The target is a bacterial type II toxin-antitoxin system RelE/ParE family toxin: MTIALSPQARQDLRQLYQQIAQDDPEAADRVLARTVEVIGMLASGGVEGREVHLADGRQVRTWPVPPYRIYYRKTAEVFQVVRVYHQARRSIER

The starting antibody Fv, with heavy (HC) and light (LC) chains each numbered sequentially: VH: EVQLVESGGGLVQPGGSLRLSCAASGFPYSALIAHWVRQSPGKGLEWVARIATPIDYSRYADSVKGRFTISADTSKNTAYLQMNSLRAEDTAIYYCSRRLSIFIPSPTYWGQGTLVTVSS VL: DIQMTQSPILLSASVGDRVTITCRASQDISQALAWYQQRTNGSPRLLIYSADILHSGVPSRFSGSRSGTDFTLTISSLQPEDEADYYCQQQKSANSTFGAGTKVEIK

Here is the predicted structure of the unmutated complex.
Amino acid sequence: MTIALSPQARQDLRQLYQQIAQDDPEAADRVLARTVEVIGMLASGGVEGREVHLADGRQVRTWPVPPYRIYYRKTAEVFQVVRVYHQARRSIER
Amino acid sequence: EVQLVESGGGLVQPGGSLRLSCAASGFPYSALIAHWVRQSPGKGLEWVARIATPIDYSRYADSVKGRFTISADTSKNTAYLQMNSLRAEDTAIYYCSRRLSIFIPSPTYWGQGTLVTVSS
Amino acid sequence: DIQMTQSPILLSASVGDRVTITCRASQDISQALAWYQQRTNGSPRLLIYSADILHSGVPSRFSGSRSGTDFTLTISSLQPEDEADYYCQQQKSANSTFGAGTKVEIK
């Protein structure tokens, strides 16, 4: 199983990290570590996020990592994070 | 067992360049933050740079900003320090260290160090 | 930058003695302080994190405490293998800084 961040998901997470790190670098590190832990849990196959459609029509699964959510796709070979989106902002789901 | 091995140190003239490597083995998934810390002969420890490897986000000590670049190759589980425009005051043992746990905010693994000597 | 003033620079004590080392931070860092041990020709080893939490595998004779911006590492009964340099590090800011170090020698 290959775990990957899409280019957009990497940029999403980088922006979230930078925003937190301005005021609290340790909190930014914890959020990053928690995100990687959740990705590992979902990739292992023990649990699955709910299915949703993004506003652009893509069908993905989602899982919360407060204050944001990850949006991902999973195949037999690849676990790909598609987006990381802050819950307090305008939804990217239909 | 996690091990960190630094390499790439050596003798270089002022103004020269070196690239240090930090290879990790026995790697747990939580090893997300790589640090370079240096120790000058007769002086204490000085943090140099860090990278949050999944997002390629780096920060530098003021003393090295613009001259040093930290990077990582997650597929090889290796962090790098590119050192350019080297000065005599950069002479030190360079340690790589890593934070592995969400519950321990400090790096728990350190390499053996690699010596960089900047001298004419 | 947050400056860490570590004292003493040199400490000479006998086996069995209670040893204390202090670091003062130039501003509030909450509990974001770690203590490291470095034996001759060795790499730093984490002893204490979050000011007062003993890292796994570190002997219980080591302890840490905080009073405001003053932090203390205590060795309750000095052992021969404790002869080393000791460093504090603040971890509040991303530009982490270390104290200048304390050399502990056995008489």

All structures and binding effects here are computed, not observed.

## Variant 1

HC P54 touches target L32 and hydrogen-bonds to R10 through backbone, LC K92 grazes P25, and LC Q91 has no steady contact. Would HC P54Q + LC Q91R + LC K92R likely compromise the hold on the target?

Yes, the predicted hold weakens. HC Q54 meets target L5 and adds a bond to R10, LC R91 touches E26, and LC R92 grazes D24. However, HC R50 loses its hydrogen bond to Y17 and HC R99 its salt bridge to E26, which may outweigh the gains.

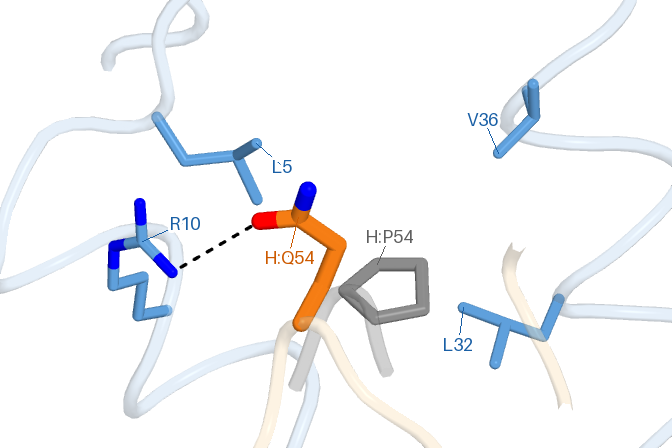
HC P54Q near target L5, R10, L32 and V36, with the old side chain gray, the new orange and the target blue. These views use one predicted model apiece and draw its polar contacts as dashes; the discussion ignores those that don't recur across predictions.

## Variant 2

HC I55, in CDR-H2, rests against target L13, R14 and Y17. Does HC I55W leave predicted binding intact?

No, it severely impairs it, and no reliable complex emerges. Tryptophan is probably too bulky for this patch of helix.

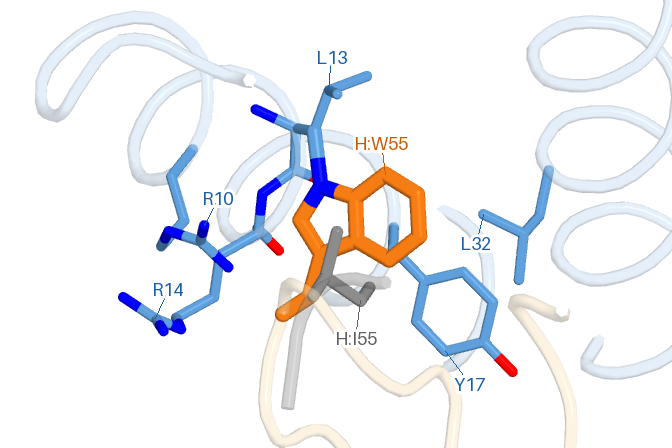
HC I55W near target L13, R14 and Y17.

## Variant 3

In CDR-H3, HC I102 touches target A33 and R34, HC P105 touches E26, and HC I104 has no steady contact. Would HC I102P + I104E + P105V be expected to bind any differently?

Yes, far more weakly in the prediction, with no dependable pose. Moving a proline and adding a charge may distort the loop.

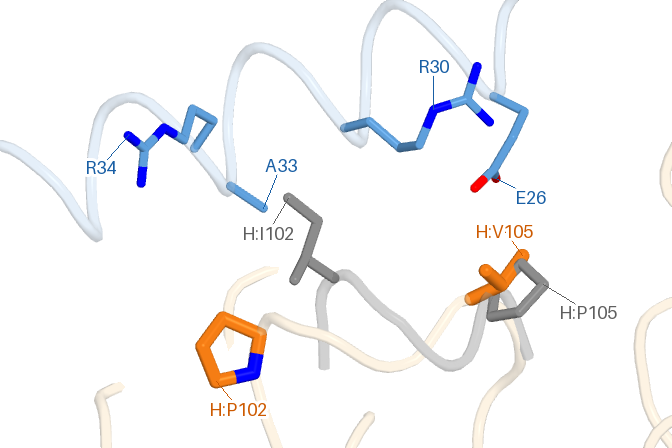
HC I102P + P105V overlaid on the earlier pose, near target E26, R30, A33 and R34.

## Variant 4

HC A52 lies against target Y17, HC P54 against R10 and L32, and HC I102 against A33 and R34, while LC K92 brushes P25. Should you expect HC A52H + HC P54F + HC I102F + LC K92D to leave binding intact, or change it?

Expect a large change for the worse, with the binder's placement uncertain. Three new rings could crowd the interface, though none can be blamed individually.

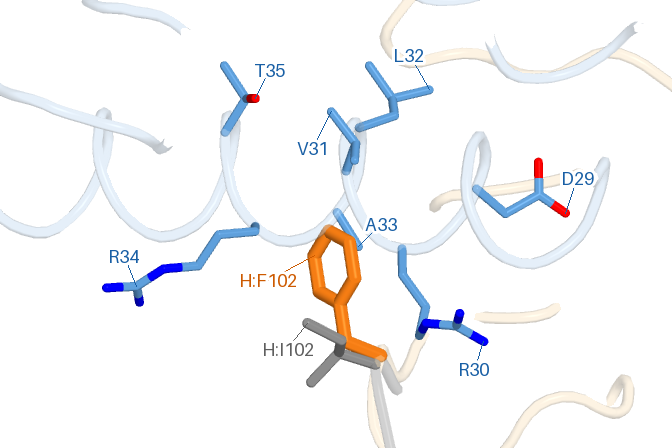
HC I102F overlaid on the earlier pose, near target R30, A33 and R34.

## Variant 5

LC A94, in CDR-L3, sits against target P25. What does LC A94L predict for target engagement?

Probably stronger engagement, and this becomes the working design. Leucine keeps the same partner, and its larger nonpolar side chain plausibly covers the proline ring better.

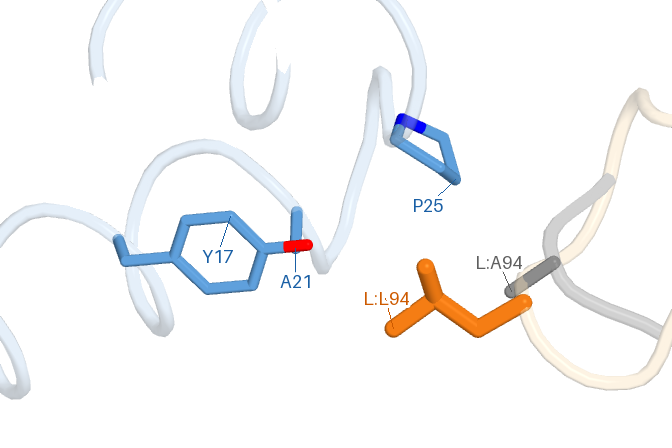
LC A94L near target Y17, A21 and P25.

## Variant 6

HC I104 has no steady partner on the target. Would HC I104E likely compromise the hold?

Yes, the predicted hold is far weaker, and no trustworthy pose remains. Contacts do not explain this; glutamate may unsettle CDR-H3 or repel nearby target E26. This mutation could suffice to explain variant 3.

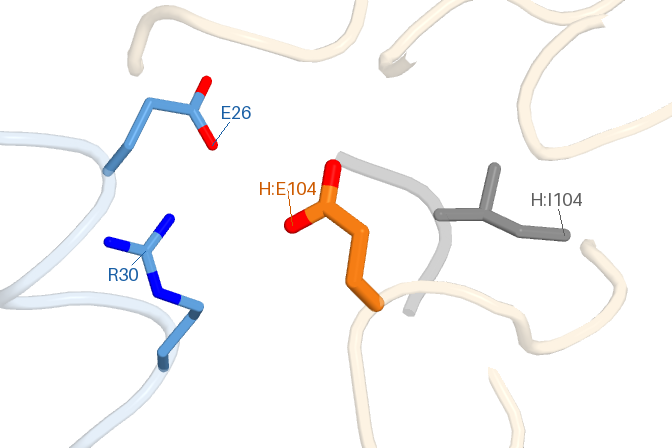
HC I104E near target E26 and R30.

## Variant 7

LC S93 skims target P25. Does LC S93R leave predicted binding intact?

Yes, essentially untouched, and the mutation is not kept. Arginine only grazes target D23 and P25, forming no salt bridge, so its charge apparently adds little.

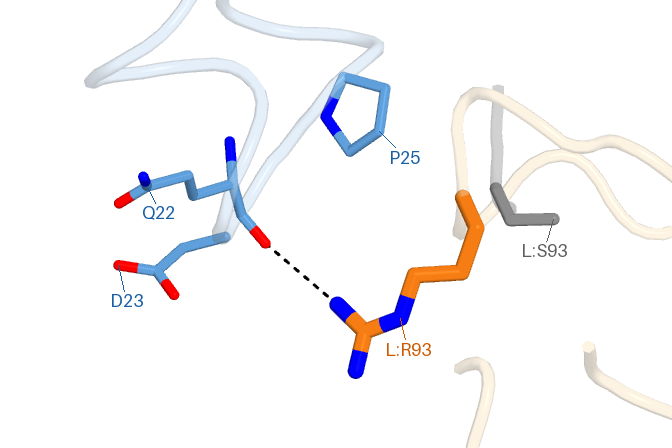
LC S93R near target Q22, D23 and P25.

## Variant 8

HC R99 forms salt bridges with target E26 and D29. HC A52 touches Y17, HC I102 touches A33, and LC K92 grazes P25. Would HC A52G + HC R99F + HC I102L + LC K92L be expected to bind any differently?

Yes, much more weakly by prediction, without a credible pose. Removing two positive charges beside an acidic patch is a plausible cause, but it is not tested separately.

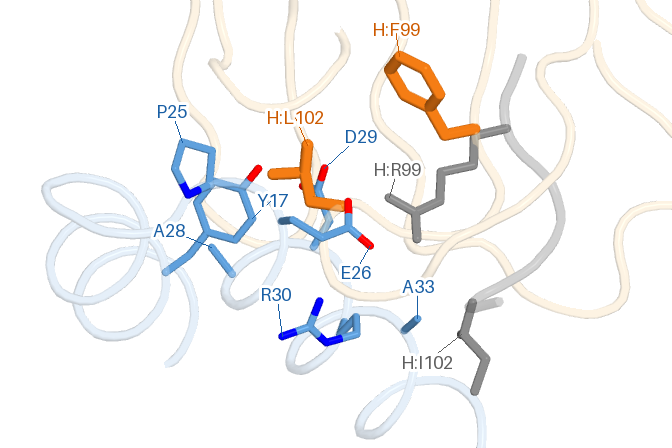
HC I102L + R99F overlaid on the earlier pose, near target E26, D29, R30 and A33.

## Variant 9

HC Y57 lies along target R14, Y17 and Q18, HC Y29 brushes V36, and HC P105 touches E26. Should you expect HC Y29R + Y57I + P105I to preserve binding, or change it?

Expect it to worsen greatly, with no convincing complex modelled. The loss of either aromatic surface or of proline's rigidity could contribute.

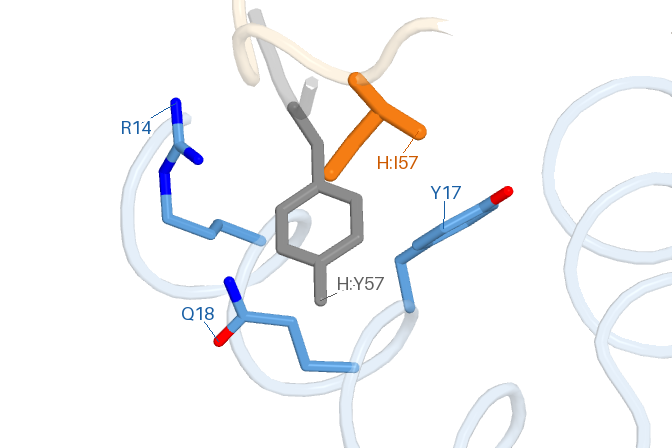
HC Y57I near target R14, Y17 and Q18.

## Variant 10

HC P54 meets target R10 and L32, HC R99 pairs with E26 and D29, HC I102 touches A33, and LC Q31 has no steady contact. What do HC P54E + HC R99A + HC I102S + LC Q31N predict for engagement?

Probably much weaker engagement. HC S102 gains hydrogen bonds to target E37, but HC A99 forms no salt bridges, and HC E54 keeps only the backbone bond to R10. Lost charge pairing and packing may dominate.

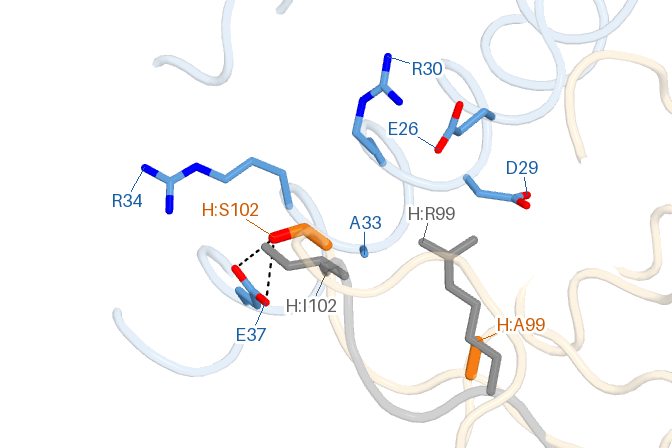
HC I102S + R99A near target E26, D29, A33, R34 and E37.

## Variant 11

HC I102 rests on target A33. Would HC I102S alone likely compromise the hold?

Unlikely; the predicted hold tightens, and the mutation joins the working design. Serine touches target A33 and R34 and hydrogen-bonds to E37 through both side chain and backbone. A small hydroxyl seems to suit this charged spot, so variant 10's loss probably lies with its other mutations.

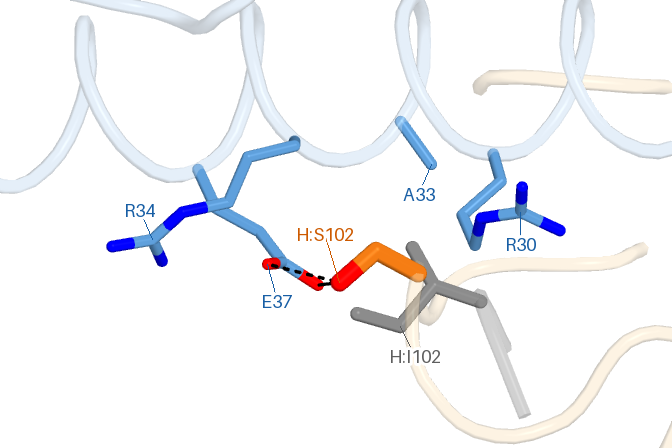
HC I102S near target A33, R34 and E37.

## Variant 12

HC S101 lightly contacts target A33 and E37. Does HC S101F leave predicted binding intact?

No, it impairs it. Phenylalanine merely grazes A33, so in this version of the loop the ring seems to add bulk without useful packing.

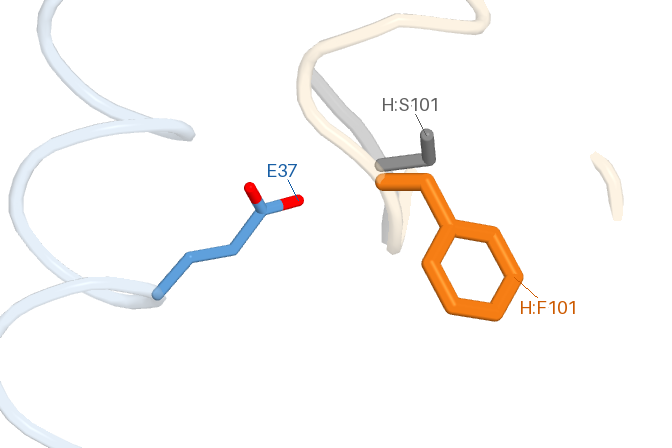
HC S101F near target E37.

## Variant 13

HC P54 bonds to target R10 through backbone, HC F103 has no steady contact, and LC K92 brushes P25. Would HC P54Q + HC F103G + LC K92R be expected to bind any differently?

Yes, more strongly in the prediction, and all three enter the working design. HC Q54 keeps the R10 bond, HC G103 grazes E37, and LC R92 skims D23 through E26. HC S101 gains V36, while a few other contacts lapse.

Glycine may let CDR-H3 settle differently, but the contacts give no clear explanation. The other two mutations also appear in variant 1, so context evidently matters.

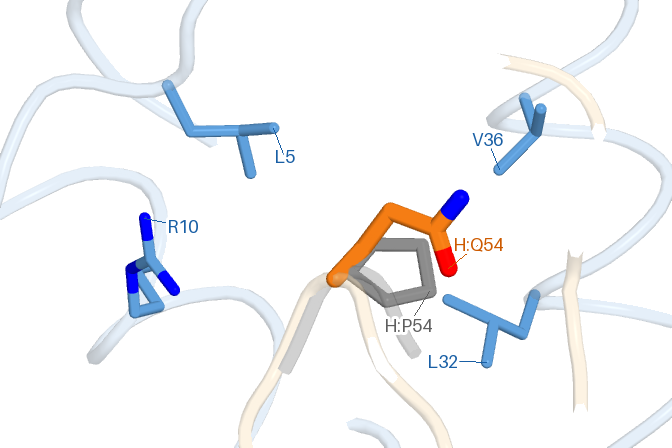
HC P54Q near target L5, R10, L32 and V36.

## Variant 14

HC T53 grazes target R10 and HC S101 touches V36, while LC H55 and Q91 have no steady contacts. Should you expect HC T53G + HC S101Y + LC H55E + LC Q91R to preserve binding, or change it?

Expect a change for the better, and the working design takes all four. HC Y101 lies across target D29, R30 and A33, and LC R91 forms a salt bridge with E26. HC G53 still grazes R10, and LC E55 stays off the target. CDR-H1 contacts shift toward HC Y29 and A31, and HC R99 loses its bridge to D29.

The new packing and charge pair may help, though neither is isolated. The contrast with HC S101F could reflect tyrosine's hydroxyl or the altered surroundings.

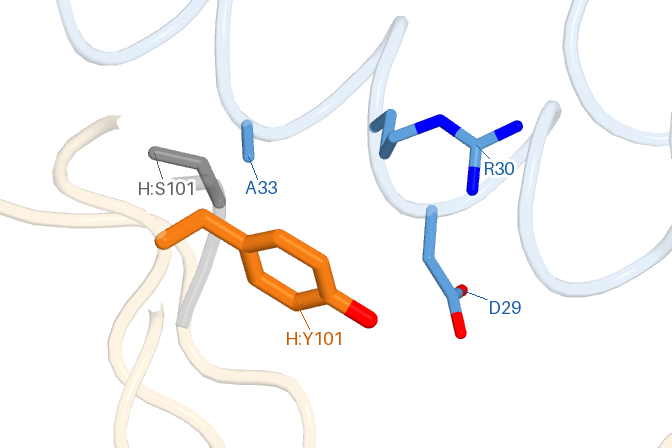
HC S101Y near target D29, R30 and A33, with the old binder overlaid on the new pose.

## Variant 15

HC I33, in CDR-H1, touches target D29. What does HC I33L predict for engagement?

Probably no real change, and it is not kept. The similarly sized leucine retains the contact, although HC R50 loses its hydrogen bond to target Y17.

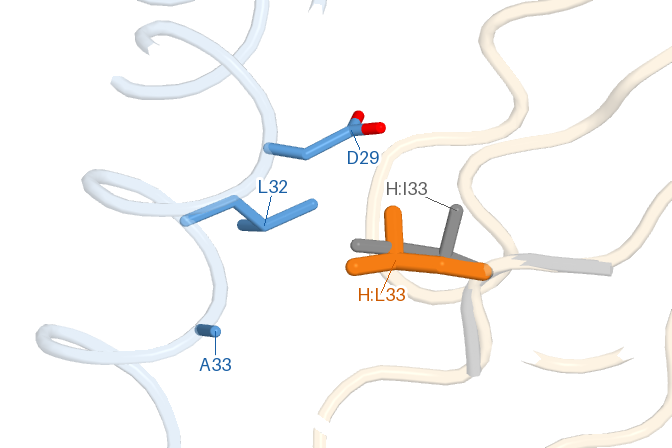
HC I33L near target D29, L32 and A33.

## What the predictions favor

The best design is variant 14, with a confidently modelled interface and far better predicted binding than the start. It carries HC T53G + P54Q + S101Y + I102S + F103G and LC H55E + Q91R + K92R + A94L.

Its sequence: VH: EVQLVESGGGLVQPGGSLRLSCAASGFPYSALIAHWVRQSPGKGLEWVARIAGQIDYSRYADSVKGRFTISADTSKNTAYLQMNSLRAEDTAIYYCSRRLYSGIPSPTYWGQGTLVTVSS VL: DIQMTQSPILLSASVGDRVTITCRASQDISQALAWYQQRTNGSPRLLIYSADILESGVPSRFSGSRSGTDFTLTISSLQPEDEADYYCQQRRSLNSTFGAGTKVEIK

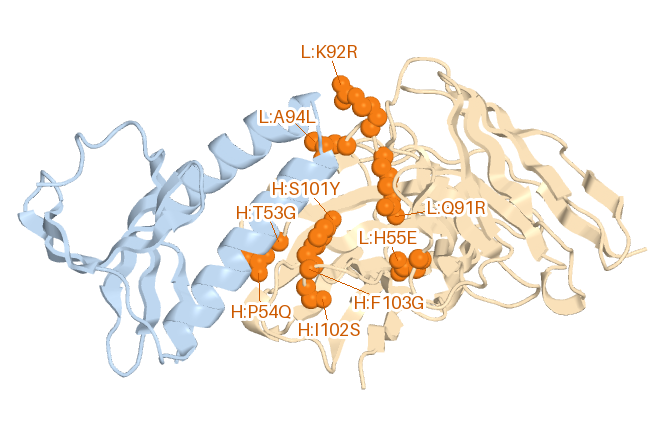
The final complex, with the target pale blue, the binder pale orange and mutated side chains as orange spheres.

The predictions favor close packing along the target's helices. HC I55 supplies a medium-sized nonpolar side chain against L13, R14, Y17 and L32, flanked by small HC A52 and aromatic HC Y57, while HC Q54 and D56 make backbone bonds with R10 and R14. HC Y29 and A31 cover the area around V36, and HC Y101 spans D29, R30 and A33. Serine is preferred to isoleucine at HC 102, although its E37 bonds are not among the final steady contacts.

The target's acidic stretch appears to suit arginines that reach a partner: HC R50 at D29, LC R91 at E26 and LC R92 at the D23 backbone. Beside them, P25 favors leucine over alanine at LC 94.

The predictions argue against tryptophan at HC 55, glutamate at HC 104 and, at least in the earlier loop, phenylalanine at HC 101. Replacing HC R99 or Y57 also looks risky, though both are changed only alongside other mutations.